# Fitting a helical minibinder to Gsl3083

A phenylalanine sits in a loop of the Gsl3083 protein from Gloeobacterales, offering its aromatic ring to a binding partner. Here a 76-residue, three-helix minibinder is varied against the surface around it.

Target sequence, possibly one domain of the protein: MNQREFQKRLKALSDAQEGKFGYPFVSLRAIGEAFGLNTEQLTRYIEVEREAGRVVMNPIDEKTEENLPATLPALHLNDPDGTVHAYVSLALKP

Starting binder: PSKAEEEAIDKLYNYYNFIRVVYEASKEEKDPKIKEQLRNLAKKNYQLIKETATENPDLKKELEEDSKELIKKMEQ

Backbone model:
Amino acid sequence: MNQREFQKRLKALSDAQEGKFGYPFVSLRAIGEAFGLNTEQLTRYIEVEREAGRVVMNPIDEKTEENLPATLPALHLNDPDGTVHAYVSLALKP
Amino acid sequence: PSKAEEEAIDKLYNYYNFIRVVYEASKEEKDPKIKEQLRNLAKKNYQLIKETATENPDLKKELEEDSKELIKKMEQ
């Protein structure tokens, strides 16, 4: 799947979920499951979308990350400050 | 709004969105031990919502009420 195809599928998945407050956040696990992507593959696609400014992502704190079950894996991304943070969701920018 | 208030609002949305993520995962989870872990994580984030001070109490109340309802559904 190329990056443009990922964008189209992500938009379709996001449109099917209605956010109640603020941006409609989509679970990264749900994206991976729907697209048949493992954590490493998903990370590469999401890094491109975040660098392009097409998504909003908010990190989870360290205590939350330490307690995540293996069935809800977080993605680890480099933030602009050089720190690695963990994420479980994203929202498409309008 | 001030920078501090923008950060507070971001925190509230982050805690709430995490609760939605674990709620969705809990619906598909078959292992009762893992479902309990997910519910406990949701409860921790709910408490963090309650502890976050904001100049927008109406938004905070709405996020709290929806979070409480999601956690209640996780018990089923």

That ring is the target's Phe21, and the binder initially surrounds it with Tyr13, Tyr16, Glu62, Leu63 and Asp66. Binder helix 1 also runs across target Phe25, Ser27 and Val88, while helix 2 meets the stretch from Asn67 to Pro69.

All structures here are predicted, and every outcome is computed from their interfaces rather than measured. Substitutions are always in the binder, and each variant is compared with the template, the best design up to that point.

## 1. Q37F/L38K

Q: What does Q37F/L38K do in helix 2?

A: It is predicted to be damaging, and the template stays. Binder Leu38 rests on target Pro69, which Gln37 only grazes. The variant cannot be placed reliably, so its contacts are unknown. A charged lysine may suit the nonpolar proline ring poorly, but the new phenylalanine could also be responsible.

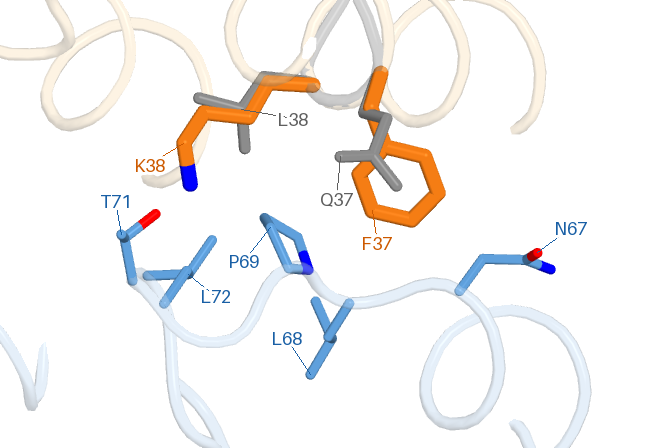
Q37F/L38K laid onto the earlier design's pose near target Leu68, Pro69 and Leu72, with old side chains gray, new ones orange and target residues blue. Throughout, dashed lines are the polar contacts of just the one model drawn; a bond that most other predictions lack is treated as absent in the text.

## 2. E24Q

Q: How does E24Q, which removes a charge from helix 1, fare?

A: Predicted binding is about the same, and the template is unchanged. Binder Glu24 has no lasting contact with the target, and glutamine merely brushes target Ser27.

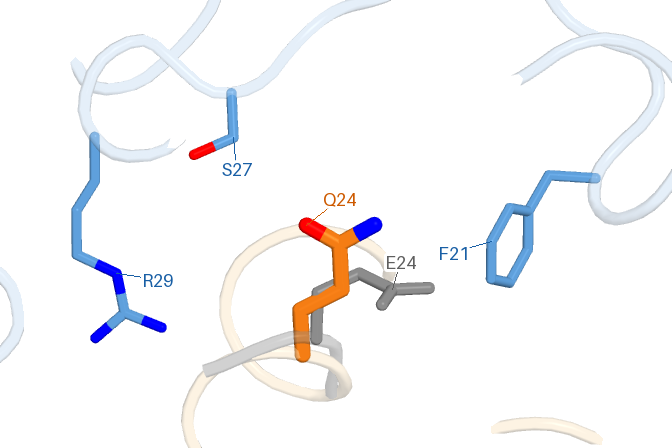
E24Q with target Phe21, Ser27 and Arg29.

## 3. N14H/A25E

Q: What follows from N14H/A25E in helix 1?

A: Predicted binding is much stronger, and this becomes the template. Binder His14 keeps the asparagine's contact with target Asn58 and adds a hydrogen bond to the Pro59 backbone. Where binder Ala25 simply met target Leu72, Glu25 also lies against Ser27 and Arg29, forming a hydrogen bond with the serine and a salt bridge with the arginine.

Nearby, binder Val21 trades target Leu72 and Val88 for Phe25 and Ser89, and binder Phe18 leaves Leu68. Both substitutions supply plausible polar partners, so neither can take sole credit.

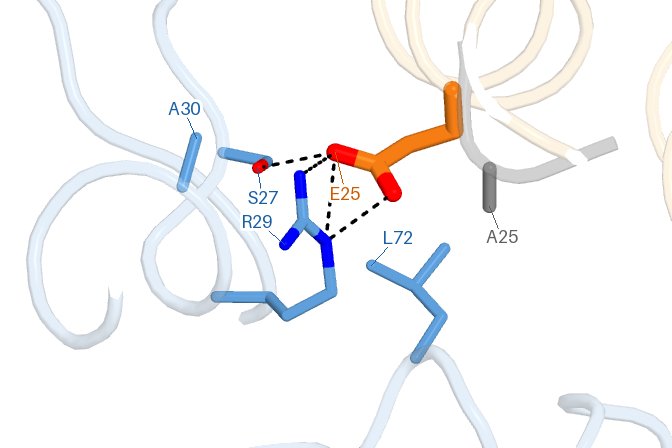
A25E with target Ser27, Arg29 and Leu72.

## 4. R20L

Q: What happens with R20L in helix 1?

A: The complex is predicted to be destabilized, so arginine stays. Binder Arg20 hydrogen-bonds to the backbone of target Glu18. Leucine's side chain cannot donate such a bond and finds no replacement contact, which probably explains the loss. Binder Val21, Glu25 and Asp66 also lose packing against target Ser89, Ser27 and Lys20, respectively.

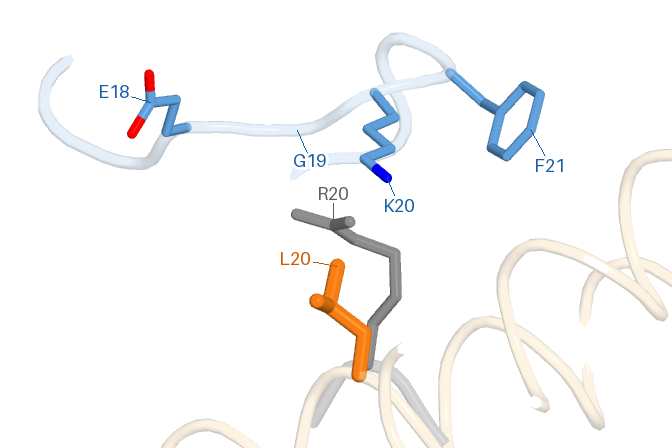
R20L with target Glu18, Gly19, Lys20 and Phe21.

## 5. E25D/L38K

Q: How does E25D/L38K, spanning helices 1 and 2, compare?

A: Predicted binding is far weaker, and the variant is dropped. No dependable pose emerges. Aspartate keeps the charge of binder Glu25 but may be too short to engage target Ser27 and Arg29. Lysine again replaces the leucine facing target Pro69, so the two effects cannot be separated.

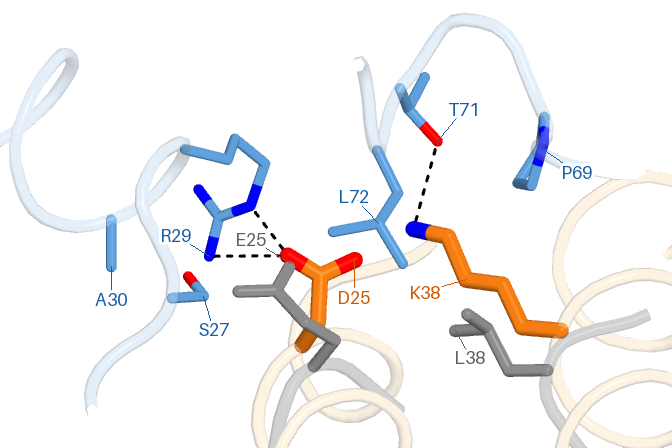
E25D/L38K with target Ser27, Arg29, Pro69 and Leu72.

## 6. Y16W/E25R

Q: What is the effect of Y16W/E25R in helix 1?

A: It is predicted to be severely damaging, and neither substitution is kept. The binding geometry is again uncertain. Arginine would put a positive charge opposite target Arg29, where glutamate made a salt bridge. Tryptophan might also crowd target Phe21, the partner of binder Tyr16.

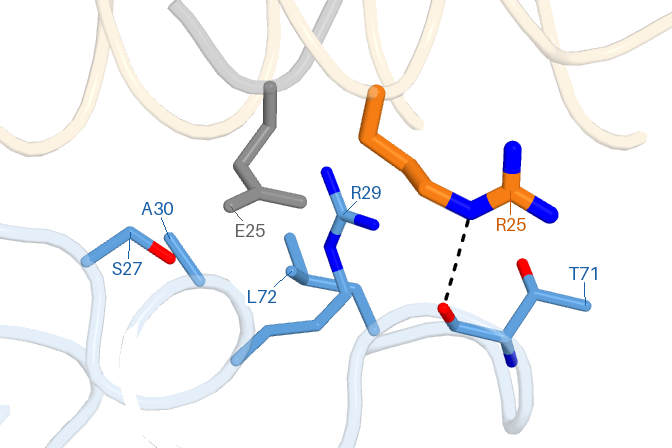
E25R with target Ser27, Arg29 and Leu72.

## 7. E62D

Q: What comes of shortening an acid in helix 3 with E62D?

A: The substitution is predicted to be advantageous and joins the template. Binder Asp62 lies against target Phe21, as glutamate did. Binder Tyr13 regains contact with that ring, while Asp66 loses packing against target Lys20. Perhaps the shorter acid lets the tyrosine settle closer.

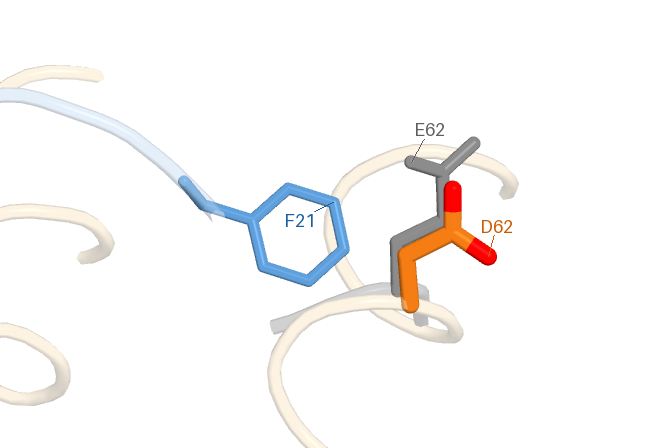
E62D with target Phe21.

## 8. E24Q/L38F

Q: What does E24Q/L38F bring to helices 1 and 2?

A: It is predicted to stabilize the complex, and both substitutions carry forward. Binder Phe38 keeps the leucine's contact with target Pro69 and extends to Leu72, while Gln24 only skims target Gln17. E24Q was neutral on an earlier template, so broader nonpolar coverage by the ring is the likelier cause, though L38F is not tested alone.

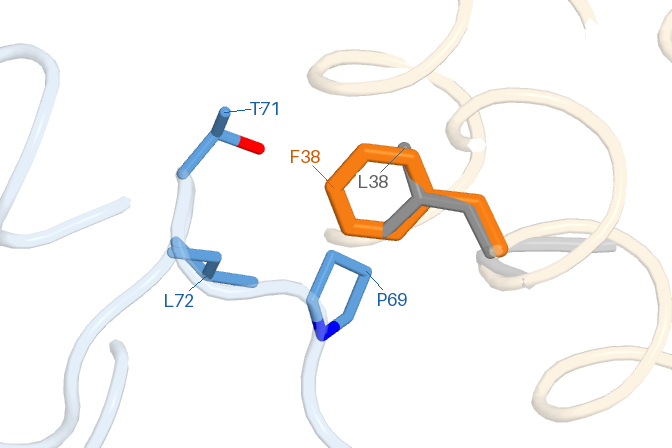
L38F with target Pro69, Thr71 and Leu72.

## 9. V21L

Q: How does V21L, a slightly larger side chain in helix 1, fare?

A: Predicted binding is weaker, so valine stays. Binder Val21 nestles against target Phe25, Ser27 and Ser89. Leucine keeps the serines but exchanges Phe25 for Val26 and Val88.

Binder Tyr16 gains hydrogen bonds to the backbone of target Lys20 and Phe21, and Arg20 reaches Gly19. However, binder Tyr13, His14 and Phe18 lose target Phe21, Asn58 and Ile60, respectively. The extra bulk may shift the helix out of its preferred seat.

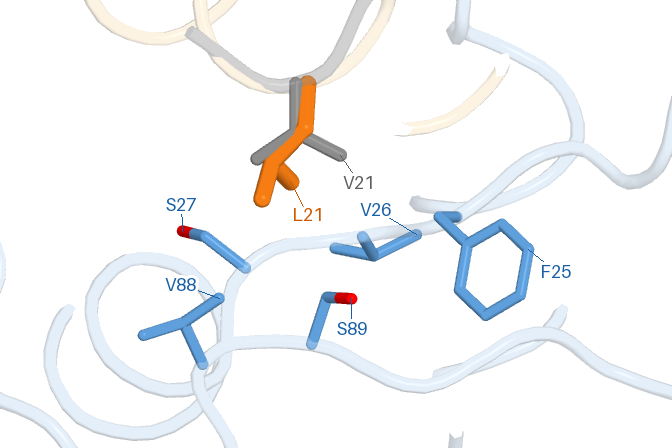
V21L with target Phe25, Val26, Ser27, Val88 and Ser89.

## 10. Q24N/E28D

Q: What happens when Q24N/E28D shortens side chains in helix 1?

A: The pair is predicted to be tolerated, with no gain to carry forward. Binder Asn24 grazes target Gln17 just as glutamine did. Asp28 gives up what had become only a faint contact between Glu28 and target Arg29. Both positions appear peripheral.

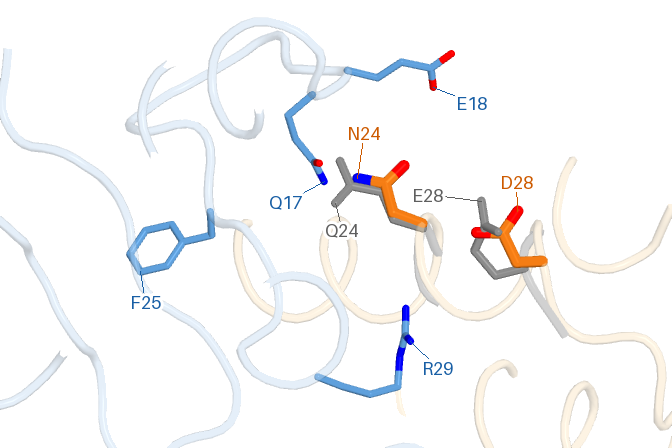
Q24N/E28D with target Gln17, Glu18 and Arg29.

## 11. V21L/K44L

Q: What results from V21L/K44L, adding leucines to helices 1 and 2?

A: Predicted binding drops sharply, and the template stands. Binder Leu21 again misses target Phe25 while reaching Val88, and binder Glu25 loses packing against Arg29. Leu44 meets target Lys63, where the original lysine had no stable partner, and binder Leu41 gains Thr64. These additions evidently do not compensate.

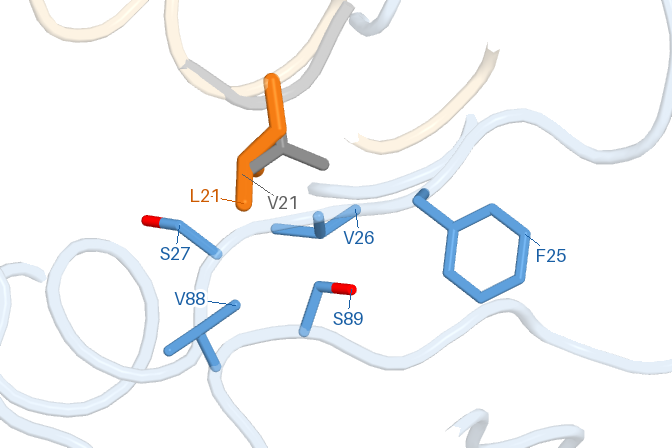
V21L with target Phe25, Ser27, Val88 and Ser89.

## 12. K44L

Q: What does K44L do alone?

A: It is predicted to be damaging, so lysine is retained. Binder Leu44 only brushes target Thr64, which Leu41 again reaches. Since Lys44 had no consistent contact to lose, the contacts do not explain this result.

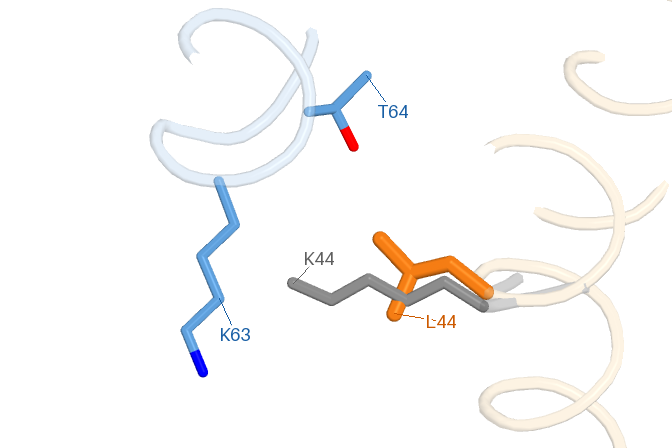
K44L with target Lys63 and Thr64.

## 13. R20Q/V21L

Q: How do the neighboring substitutions R20Q/V21L fare?

A: They are predicted to destabilize the complex and are set aside. Binder Gln20 hovers near target Glu18, Gly19 and Lys20 without arginine's backbone hydrogen bond. Leu21 swaps target Phe25 for Val88, and binder Glu25 loses packing against Ser27. V21L is already unfavorable alone, leaving glutamine's share unclear.

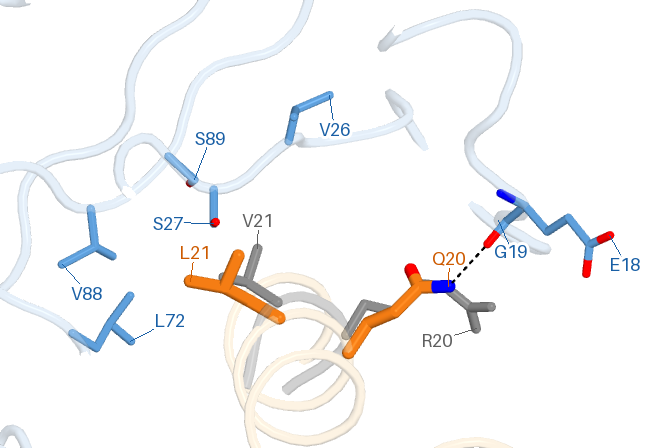
R20Q/V21L with target Glu18, Gly19, Ser27, Val88 and Ser89.

## 14. E28I

Q: What about E28I, replacing an acid in helix 1 with a nonpolar residue?

A: Predicted binding is essentially unchanged, and so is the template. Both side chains make only glancing contact with target Arg29. That arginine still has binder Glu25 as a partner, which may make the charge at position 28 dispensable.

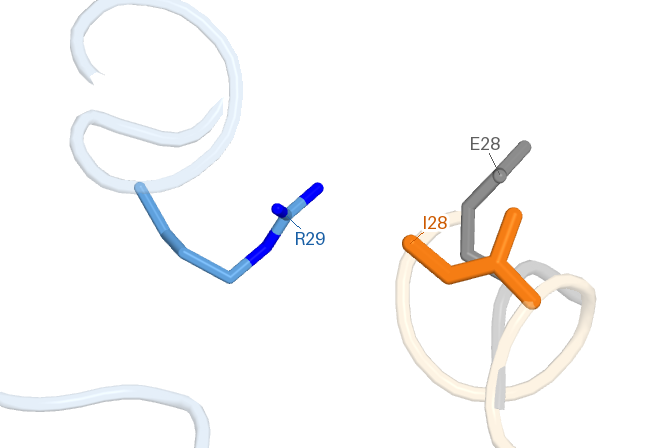
E28I with target Arg29.

## 15. V21L/N56D

Q: What follows when V21L is paired with N56D in a binder loop?

A: The pair is predicted to be very damaging and is discarded. Binder position 56 stays clear of the target with either residue, and Leu21 loses target Phe25. Binder Arg20 gains target Gly19 and a hydrogen bond to the Phe21 backbone, while Lys27 forms a salt bridge with Glu18.

Meanwhile, binder Tyr13, His14 and Phe18 lose target Phe21, Asn58 and Val88, respectively. The new polar links apparently cannot make up for disturbed packing.

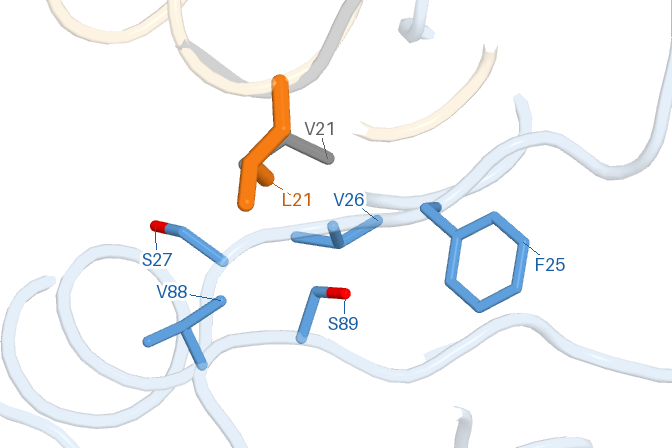
V21L with target Phe25, Ser27, Val88 and Ser89.

## 16. N56D

Q: What is the effect of N56D by itself?

A: It is predicted to be tolerated but offers no advantage, so the template stays. Neither side chain engages the target. This points to V21L as the main liability in the previous variant, although why the pair fares so much worse remains unclear.

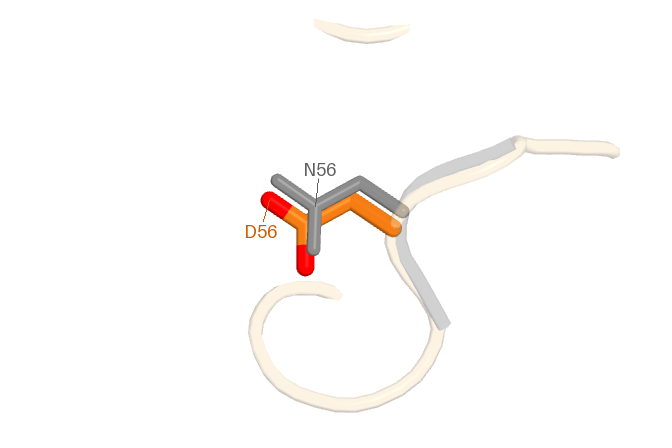
N56D, with no target residue close enough to be drawn.

## 17. V21L/R39L

Q: How does V21L fare alongside R39L in helix 2?

A: Predicted binding is weaker, and neither substitution is adopted. Binder position 39 has no regular target partner before or after. Leu21 reaches target Val88 at the expense of Phe25, while binder His14 loses packing against Asn58 and Phe18 leaves Val88. The outcome resembles that of V21L alone.

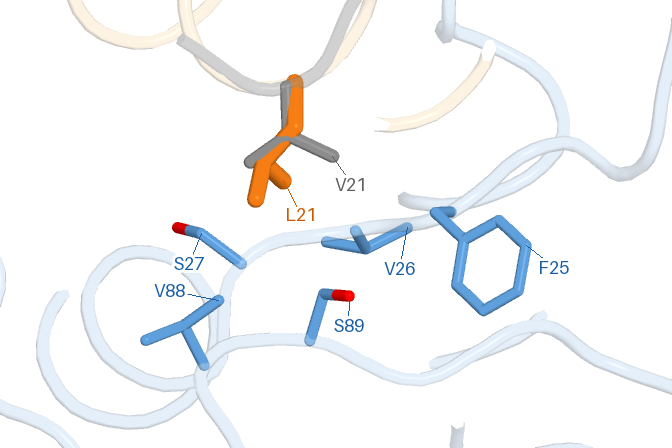
V21L with target Phe25, Ser27, Val88 and Ser89.

## 18. Y16F/V21L

Q: What does Y16F/V21L do in helix 1?

A: It is predicted to destabilize the complex greatly, and the template holds. Without the tyrosine hydroxyl, binder Phe16 no longer stays against target Phe21. Leu21 exchanges target Phe25 and Ser89 for Leu72 and Val88, binder Phe18 gains Leu68, and Glu25 loses packing against Ser27. The penalty exceeds that of V21L alone, hinting that the hydroxyl helps, at least when leucine is present.

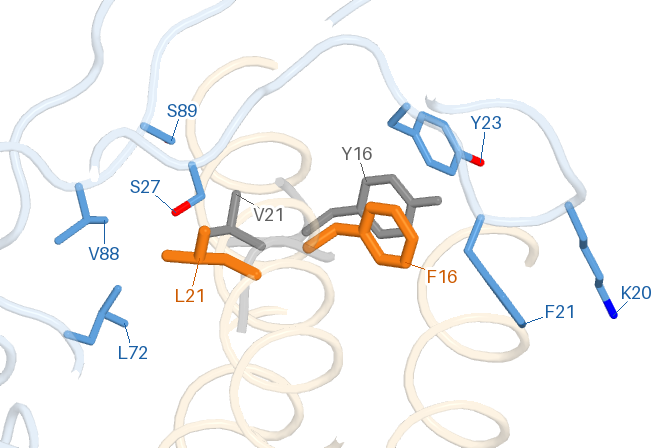
Y16F/V21L with target Lys20, Phe21, Ser27, Leu72 and Val88.

## 19. F18H

Q: What happens when F18H exchanges one ring for another in helix 1?

A: Predicted binding is much weaker, so phenylalanine stays. Binder Phe18 sits against target Ile60, Thr64 and Val88. Histidine loses Ile60 and only skims the others. Its smaller, more polar ring is probably a poor match for this largely hydrophobic patch.

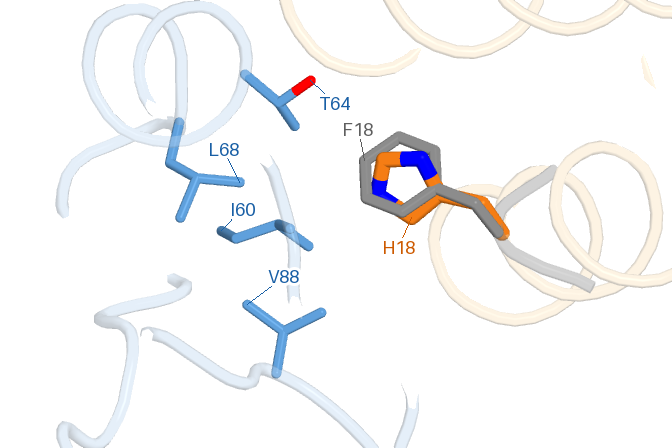
F18H with target Ile60, Thr64, Leu68 and Val88.

## What the target wants

The best design is variant 8, carrying N14H/E24Q/A25E/L38F/E62D relative to the start. Its predicted binding is far stronger than the starting binder's, and its interface is modelled with confidence.

Final binder: PSKAEEEAIDKLYHYYNFIRVVYQESKEEKDPKIKEQFRNLAKKNYQLIKETATENPDLKKDLEEDSKELIKKMEQ

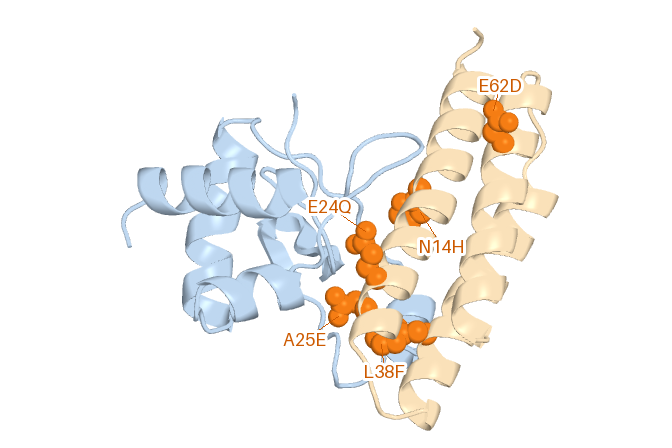
The whole final complex, with the target pale blue, the binder pale orange and side chains that differ from the start as orange spheres.

Along binder helix 1, the predictions favor a hydrophobic ring at position 18 for target Ile60, Thr64 and Val88, and a compact valine at 21 for target Phe25, Ser27 and Ser89. They also favor polar partners around these: Arg20 for the target's Glu18 backbone and, supported as a pair, His14 for the Pro59 backbone and Glu25 for Ser27 and Arg29.

Target Phe21 is preferably enclosed by binder Tyr13, Tyr16, Leu63, Asp66 and a short acid at 62. Target Pro69 and Leu72 appear to suit an aromatic residue at binder position 38. Binder positions 24, 28 and 56 tolerate the alternatives tried.

The predictions argue against leucine at binder positions 20, 21 or 44 and histidine at 18. Lysine at 38, aspartate or arginine at 25, and replacements for Tyr16 are also suspect, though they appear only in combinations. Throughout, new contacts seem to be worth little when they displace the packing that seats helix 1.